User: The target is a bacterial Cupin 2 domain-containing protein.

Target sequence: MNIYDLPQLPLTEELVTNLLKNKNVRVERIISAGQTTDWYDQDETEFVILLQGNASLEFENKEVSLKQGETILINAHEKHRVSYTSSEPPCIWLCIFTK

Starting nanobody, numbered sequentially along the chain: QVQLVESGGGLVQPGGSLRLSCVASGFTVSEYQMNWFRQAPGKEREFVAGVTASEGRAYYADSVKGRFTVSRDDAKNTVYLQMNSLKPEDTGVYYCKRSRPFVSSGLWGQGTQVTVSS

Model: All structures and binding changes here are computed predictions, not experimental observations.

User: The first round makes Y59N in the binder's CDR2 and F102E in CDR3. What happens?

Model: Tyr59 has no steady contact, while Phe102 sits among the target's Glu46, Val48, Leu57, Ile74, Val82 and Trp93. The pair ranks better and becomes the baseline. Asn59 hydrogen-bonds to target Asp41 and Lys79. Glu102 lies against Ile30 and the like-charged Glu46, and hydrogen-bonds to His80. The new bonds may outweigh the lost hydrophobic packing, though neither substitution can be credited alone.

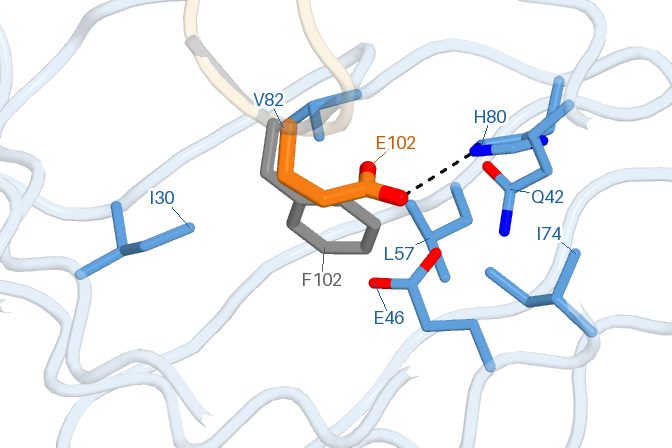
F102E near target Ile30, Glu46 and His80, with the old side chain gray, the new one orange and target residues blue. Only one of the repeated predictions is pictured each time, with dashes for its possible hydrogen bonds; the discussion ignores those that don't recur across predictions.

User: What about T52H and S54K in CDR2?

Model: Thr52 rests against target Asp41, and Ser54 grazes Asp43 and Lys99. This variant ranks worse. His52 adds a hydrogen bond to Asp41, but Lys54 sits near the target's positive Lys99, and binder Glu55 and Arg57 lose their links to Asp43. Those losses may be the cost.

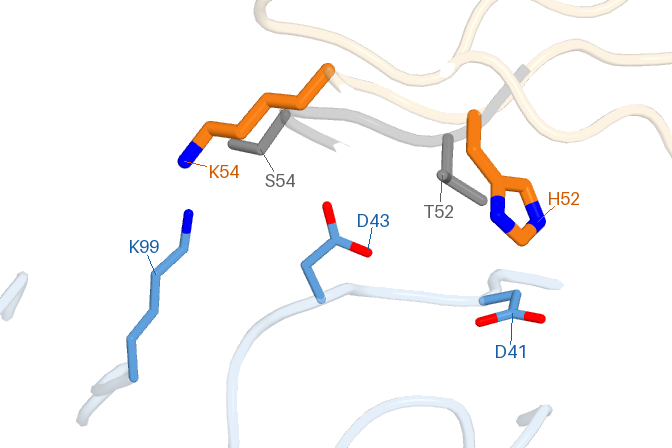
T52H and S54K with target Asp41, Asp43 and Lys99.

User: And E55K, in the same loop?

Model: Glu55 touches target Asp43 and makes a backbone hydrogen bond to it, despite their like charges. The ranking is essentially unchanged, so the baseline stays. Lys55 still touches Asp43, and relief of the repulsion may offset the loss of the bond.

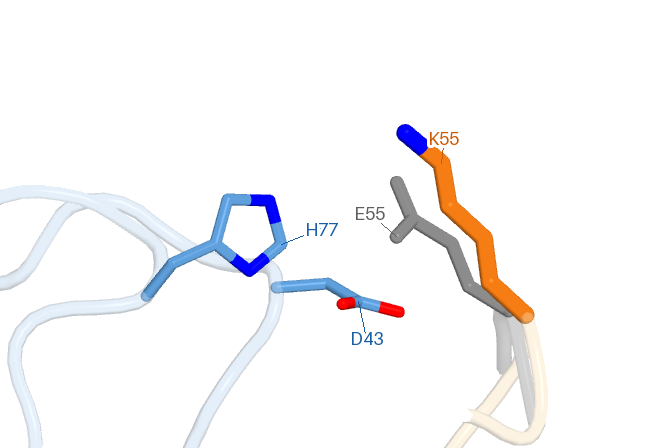
E55K with target Asp43 and His77.

User: How does P101L in CDR3 fare?

Model: Pro101 nestles against the target's Tyr40 and Phe97. Leucine is expected to hurt badly, and no reliable bound arrangement emerges. Proline's compact ring may both fit these aromatics and hold the loop in shape.

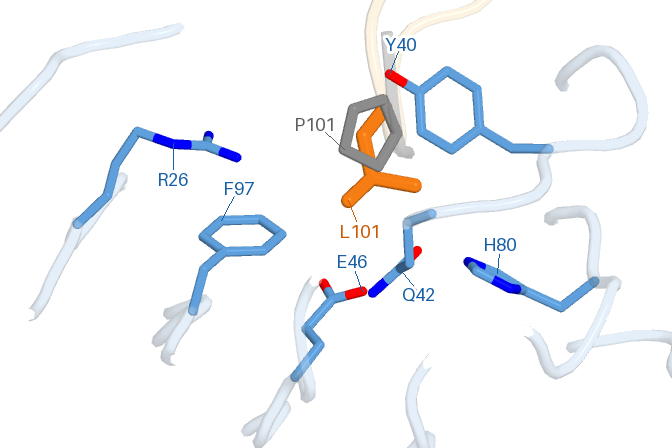
P101L near target Tyr40, Gln42 and Phe97.

User: Suppose Q33R in CDR1 comes with P101Y and S104F in CDR3.

Model: Gln33 hydrogen-bonds to the backbone of target Trp39 and Asp41 and leans on Tyr40. Pro101 meets Tyr40 and Phe97, and Ser104 hydrogen-bonds to Glu14 and touches Thr37. The trio ranks far worse, with no dependable placement on the target. Losing the proline could be enough, given the previous round, so the other two cannot be judged.

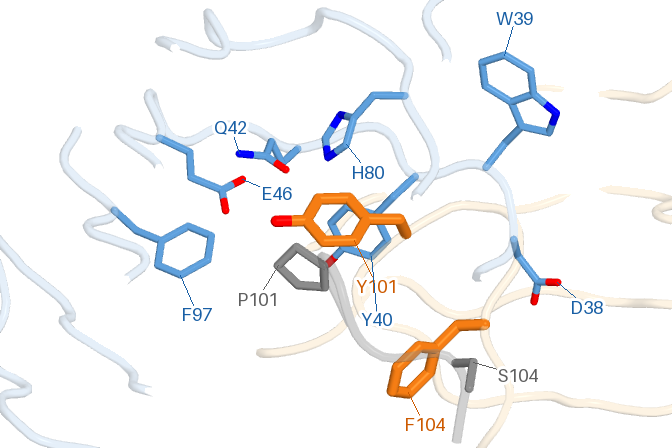
P101Y and S104F laid onto the earlier design's pose, near target Trp39, Tyr40 and Phe97.

User: What if S54K is combined with N59Y and E102Y?

Model: Ser54 skims target Asp43 and Lys99, Asn59 bonds to Asp41 and Lys79, and Glu102 bonds to His80 beside Ile30 and Glu46. The combination is expected to hurt. Tyr102 packs widely, reaching Val82, Trp93, Cys95 and Phe97, and hydrogen-bonds to Glu46 instead of His80. Tyr59 only brushes Lys79, and Lys54 again nears Lys99. The extra packing apparently fails to repay the lost polar contacts.

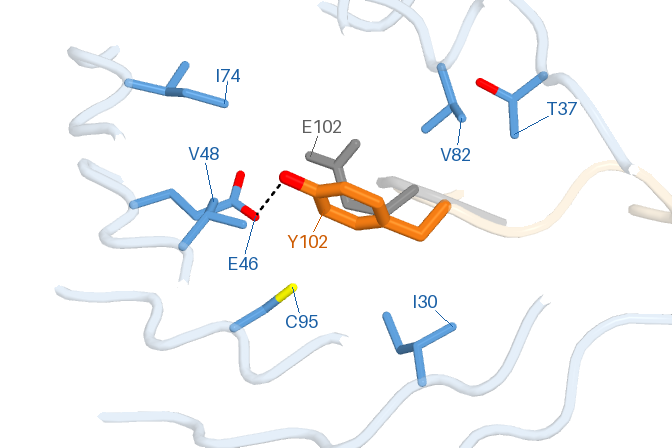
E102Y among target Ile30, Glu46, Val82 and Cys95.

User: What does V103H do in CDR3?

Model: Val103 lies against the target's Glu14, Val16 and Ile30. With histidine, the design ranks far worse. His103 keeps Val16 and Ile30 and gains a hydrogen bond to Glu28, but leaves Glu14, while binder Ser104 comes off Thr37. A larger polar ring probably fits this partly hydrophobic patch poorly.

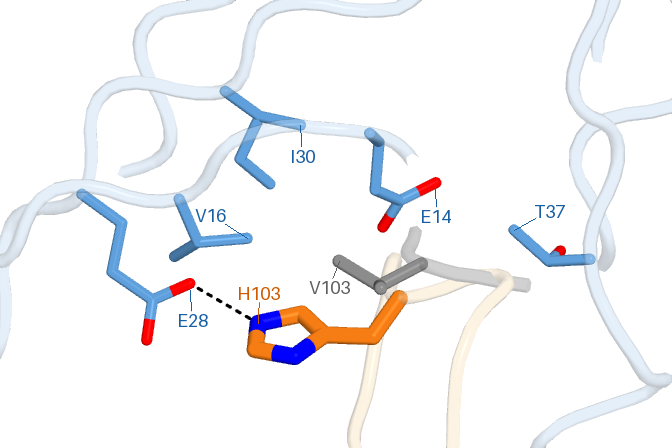
V103H with target Glu14, Val16, Glu28 and Ile30.

User: How about Y32I in CDR1 with R57N in CDR2?

Model: Tyr32 hardly reaches target Tyr40, whereas Arg57 forms salt bridges with Asp41 and Asp43 and both packs against and hydrogen-bonds to His77. Together the substitutions are expected to hurt greatly. Ile32 remains marginal, and Asn57 holds no lasting contact. Losing a long, positive side chain beside two aspartates is the likelier cause.

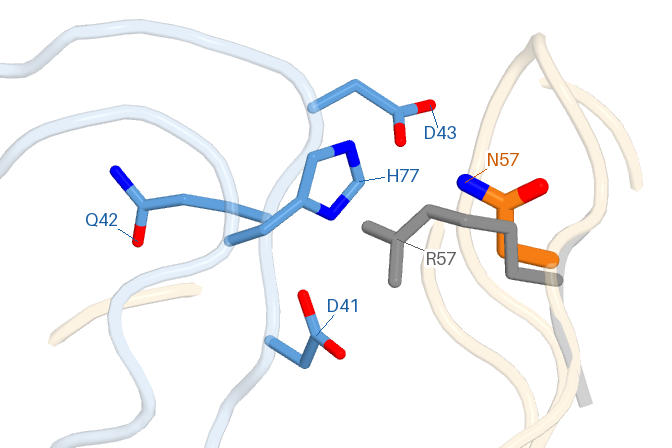
R57N with target Asp41, Asp43 and His77.

User: And E102L by itself?

Model: Glu102 touches target Ile30 and Glu46 and hydrogen-bonds to His80. Leucine ranks worse. It contacts Ile30 and Val82 and removes the like-charge pairing, but cannot bond to His80, and binder Val103 slips off Val16. This single change suggests that the polar contact is worth more than a hydrophobic filling.

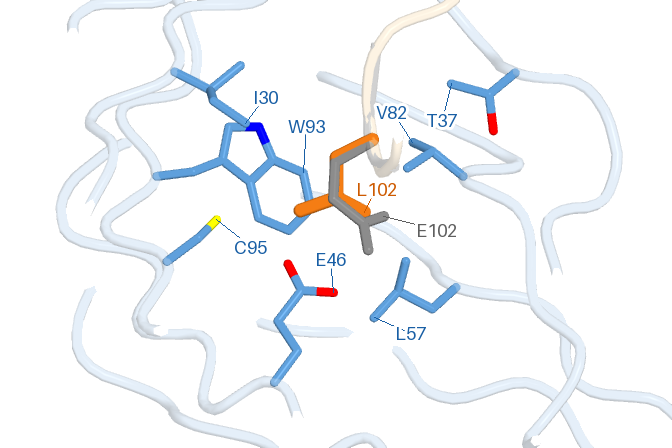
E102L near target Ile30, Glu46 and Val82.

User: What comes of E55L with V103G?

Model: Glu55 has its backbone bond to target Asp43, and Val103 covers Glu14, Val16 and Ile30. The result ranks far worse. Leu55 merely grazes His77, Gly103 scarcely meets Glu14 and Thr37, and binder Ser104 again loses Thr37. Since position 55 tolerated lysine, stripping away valine's packing is the stronger suspect.

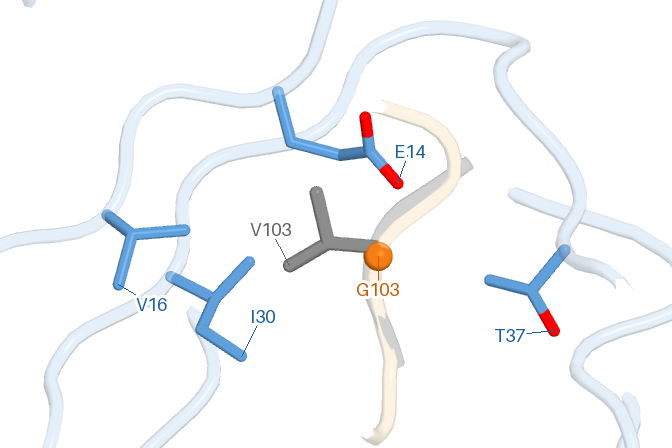
V103G with target Glu14, Val16, Ile30 and Thr37.

User: What about S99L in the binder's CDR3?

Model: Ser99 sits against target Tyr40. Leucine is expected to help, and this design becomes the baseline. Leu99 contacts the same tyrosine, plausibly covering more of its ring with nonpolar surface. Binder Glu55 also moves away from Asp43, shedding both its bond and its repulsion.

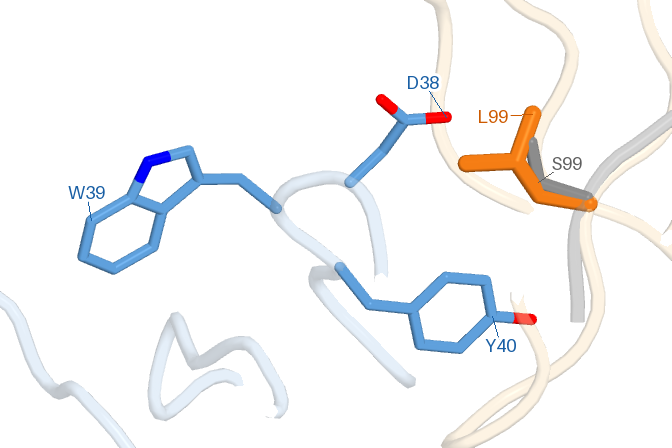
S99L beside target Asp38, Trp39 and Tyr40.

User: How does T52L compare?

Model: Thr52 leans on target Asp41. The substitution ranks worse. Leu52 still touches Asp41, but binder Arg57 stops packing against His77. As with histidine earlier, a bulkier residue here may disturb the neighbouring arginine.

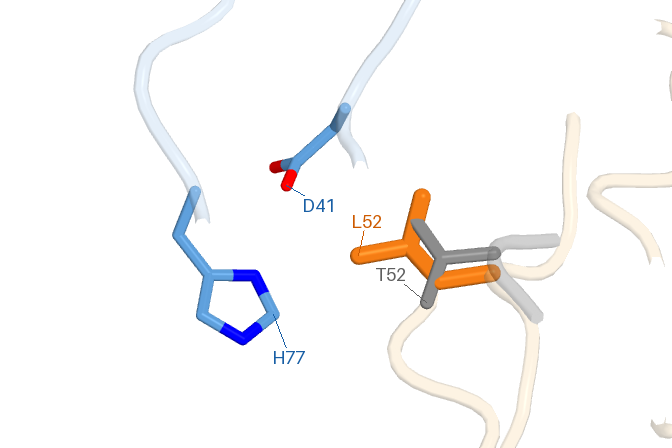
T52L with target Asp41 and His77.

User: And Y32F in CDR1?

Model: Tyr32 has no persistent contact in this baseline. The variant ranks about level and is not kept. Phe32 also stays clear of the target, so the hydroxyl seems to matter little.

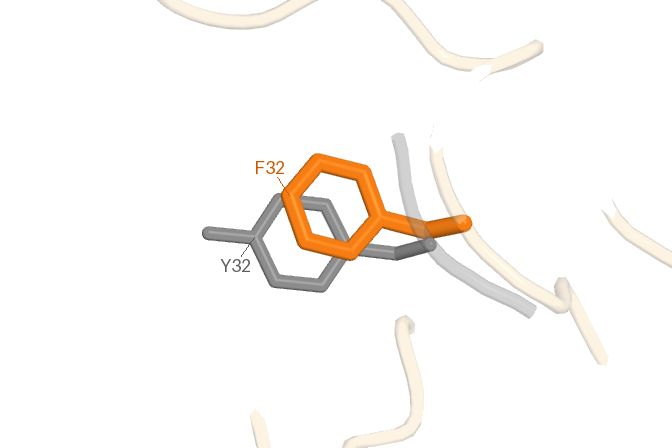
Y32F, with no target residue close enough to be drawn.

User: What happens with R57V and V103Y together?

Model: Arg57 now engages target Asp41 and His77, and Val103 touches Glu14 and Ile30. A large drop in predicted binding follows, so the pair is expected to hurt. Val57 makes no steady contact, and Tyr103 trades Ile30 for Val16. Either could be responsible, as both positions have featured in earlier steep losses.

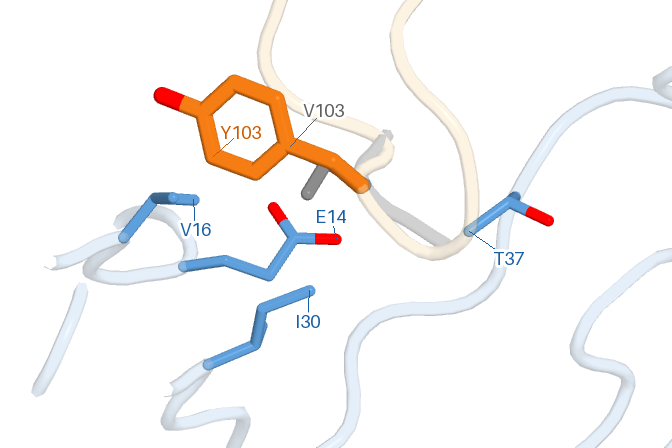
V103Y with target Glu14, Val16 and Ile30.

User: What about K97E and R100I in CDR3?

Model: Binder Lys97 forms a salt bridge with target Asp38, and Arg100 forms one with Glu28, though it lies near the positive Arg26. This design ranks far worse and yields no trustworthy complex. Presumably it suffers from removing both bridges and putting a negative charge where Asp38 had a partner, but the two effects cannot be separated.

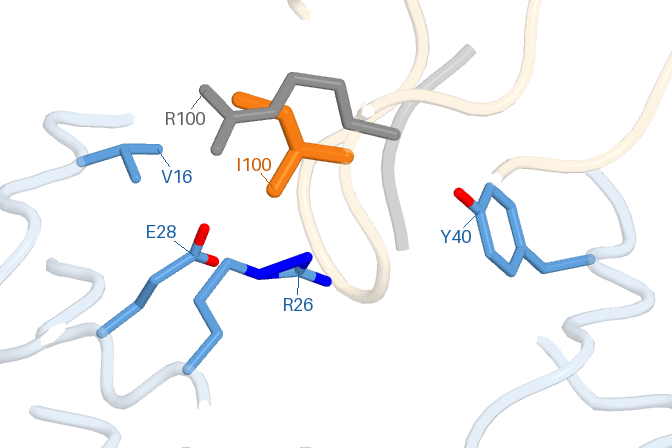
R100I near target Val16, Arg26, Glu28 and Tyr40.

User: How do Y32F, A53G and S54K do together?

Model: Tyr32 is off the target, Ala53 just reaches target Asp43, and Ser54 now hydrogen-bonds to it. The trio ranks better and becomes the baseline. Phe32 brushes Tyr40, Gly53 stays marginal, and Lys54 makes a backbone hydrogen bond to Asp43. Binder Thr52 gains a bond to the Asp41 backbone, and Arg57 regains its salt bridge with Asp43. Y32F alone was neutral and S54K appeared in two poorer variants, so glycine may let CDR2 settle differently, though no variant isolates it.

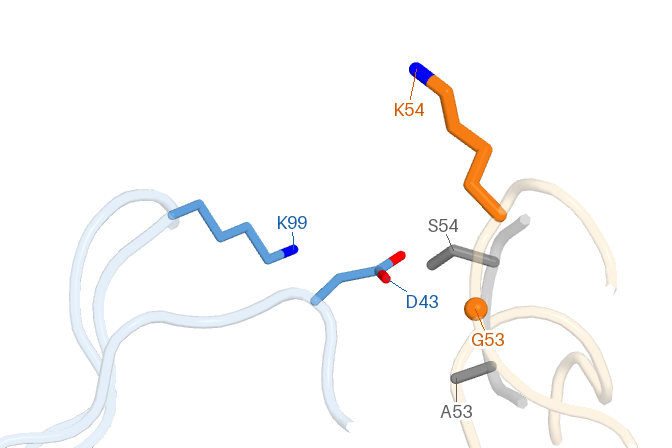
S54K and A53G with target Asp43 and Lys99.

User: Which design is best overall?

Model: This latest baseline, which ranks far better than the start and has a confidently predicted interface. It carries Y32F, A53G, S54K, Y59N, S99L and F102E.

Final sequence: QVQLVESGGGLVQPGGSLRLSCVASGFTVSEFQMNWFRQAPGKEREFVAGVTGKEGRANYADSVKGRFTVSRDDAKNTVYLQMNSLKPEDTGVYYCKRLRPEVSSGLWGQGTQVTVSS

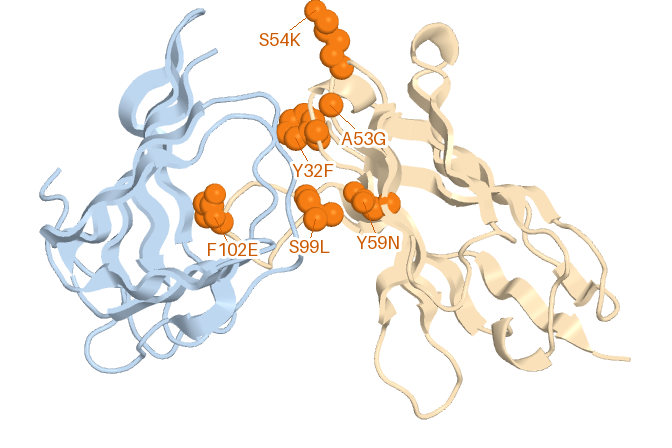
The whole final complex, with the target pale blue, the binder pale orange and side chains that differ from the start as orange spheres.

User: So what does this target want from a binder?

Model: The predictions favor positive side chains facing its acidic residues: binder Arg57 at Asp41 and Asp43, Lys97 at Asp38, and Arg100 at Glu28. Around target Tyr40 they favor Leu99 and Pro101, with Gln33 bonding to the nearby backbone. Binder position 103 suits a compact hydrophobic valine against Ile30, while Ser104 hydrogen-bonds to Glu14.

At binder position 102, they prefer a glutamate bonding to target His80 over leucine, despite the hydrophobic surroundings. In CDR2 they favor a small Thr52 and, as parts of combined changes, Gly53 with Lys54 near Asp43 and Asn59 bonding to Lys79. Binder positions 32 and 55 look more tolerant.

They argue against replacing Pro101, enlarging or removing the side chain of Val103, adding bulk at 52, and giving up the salt bridges.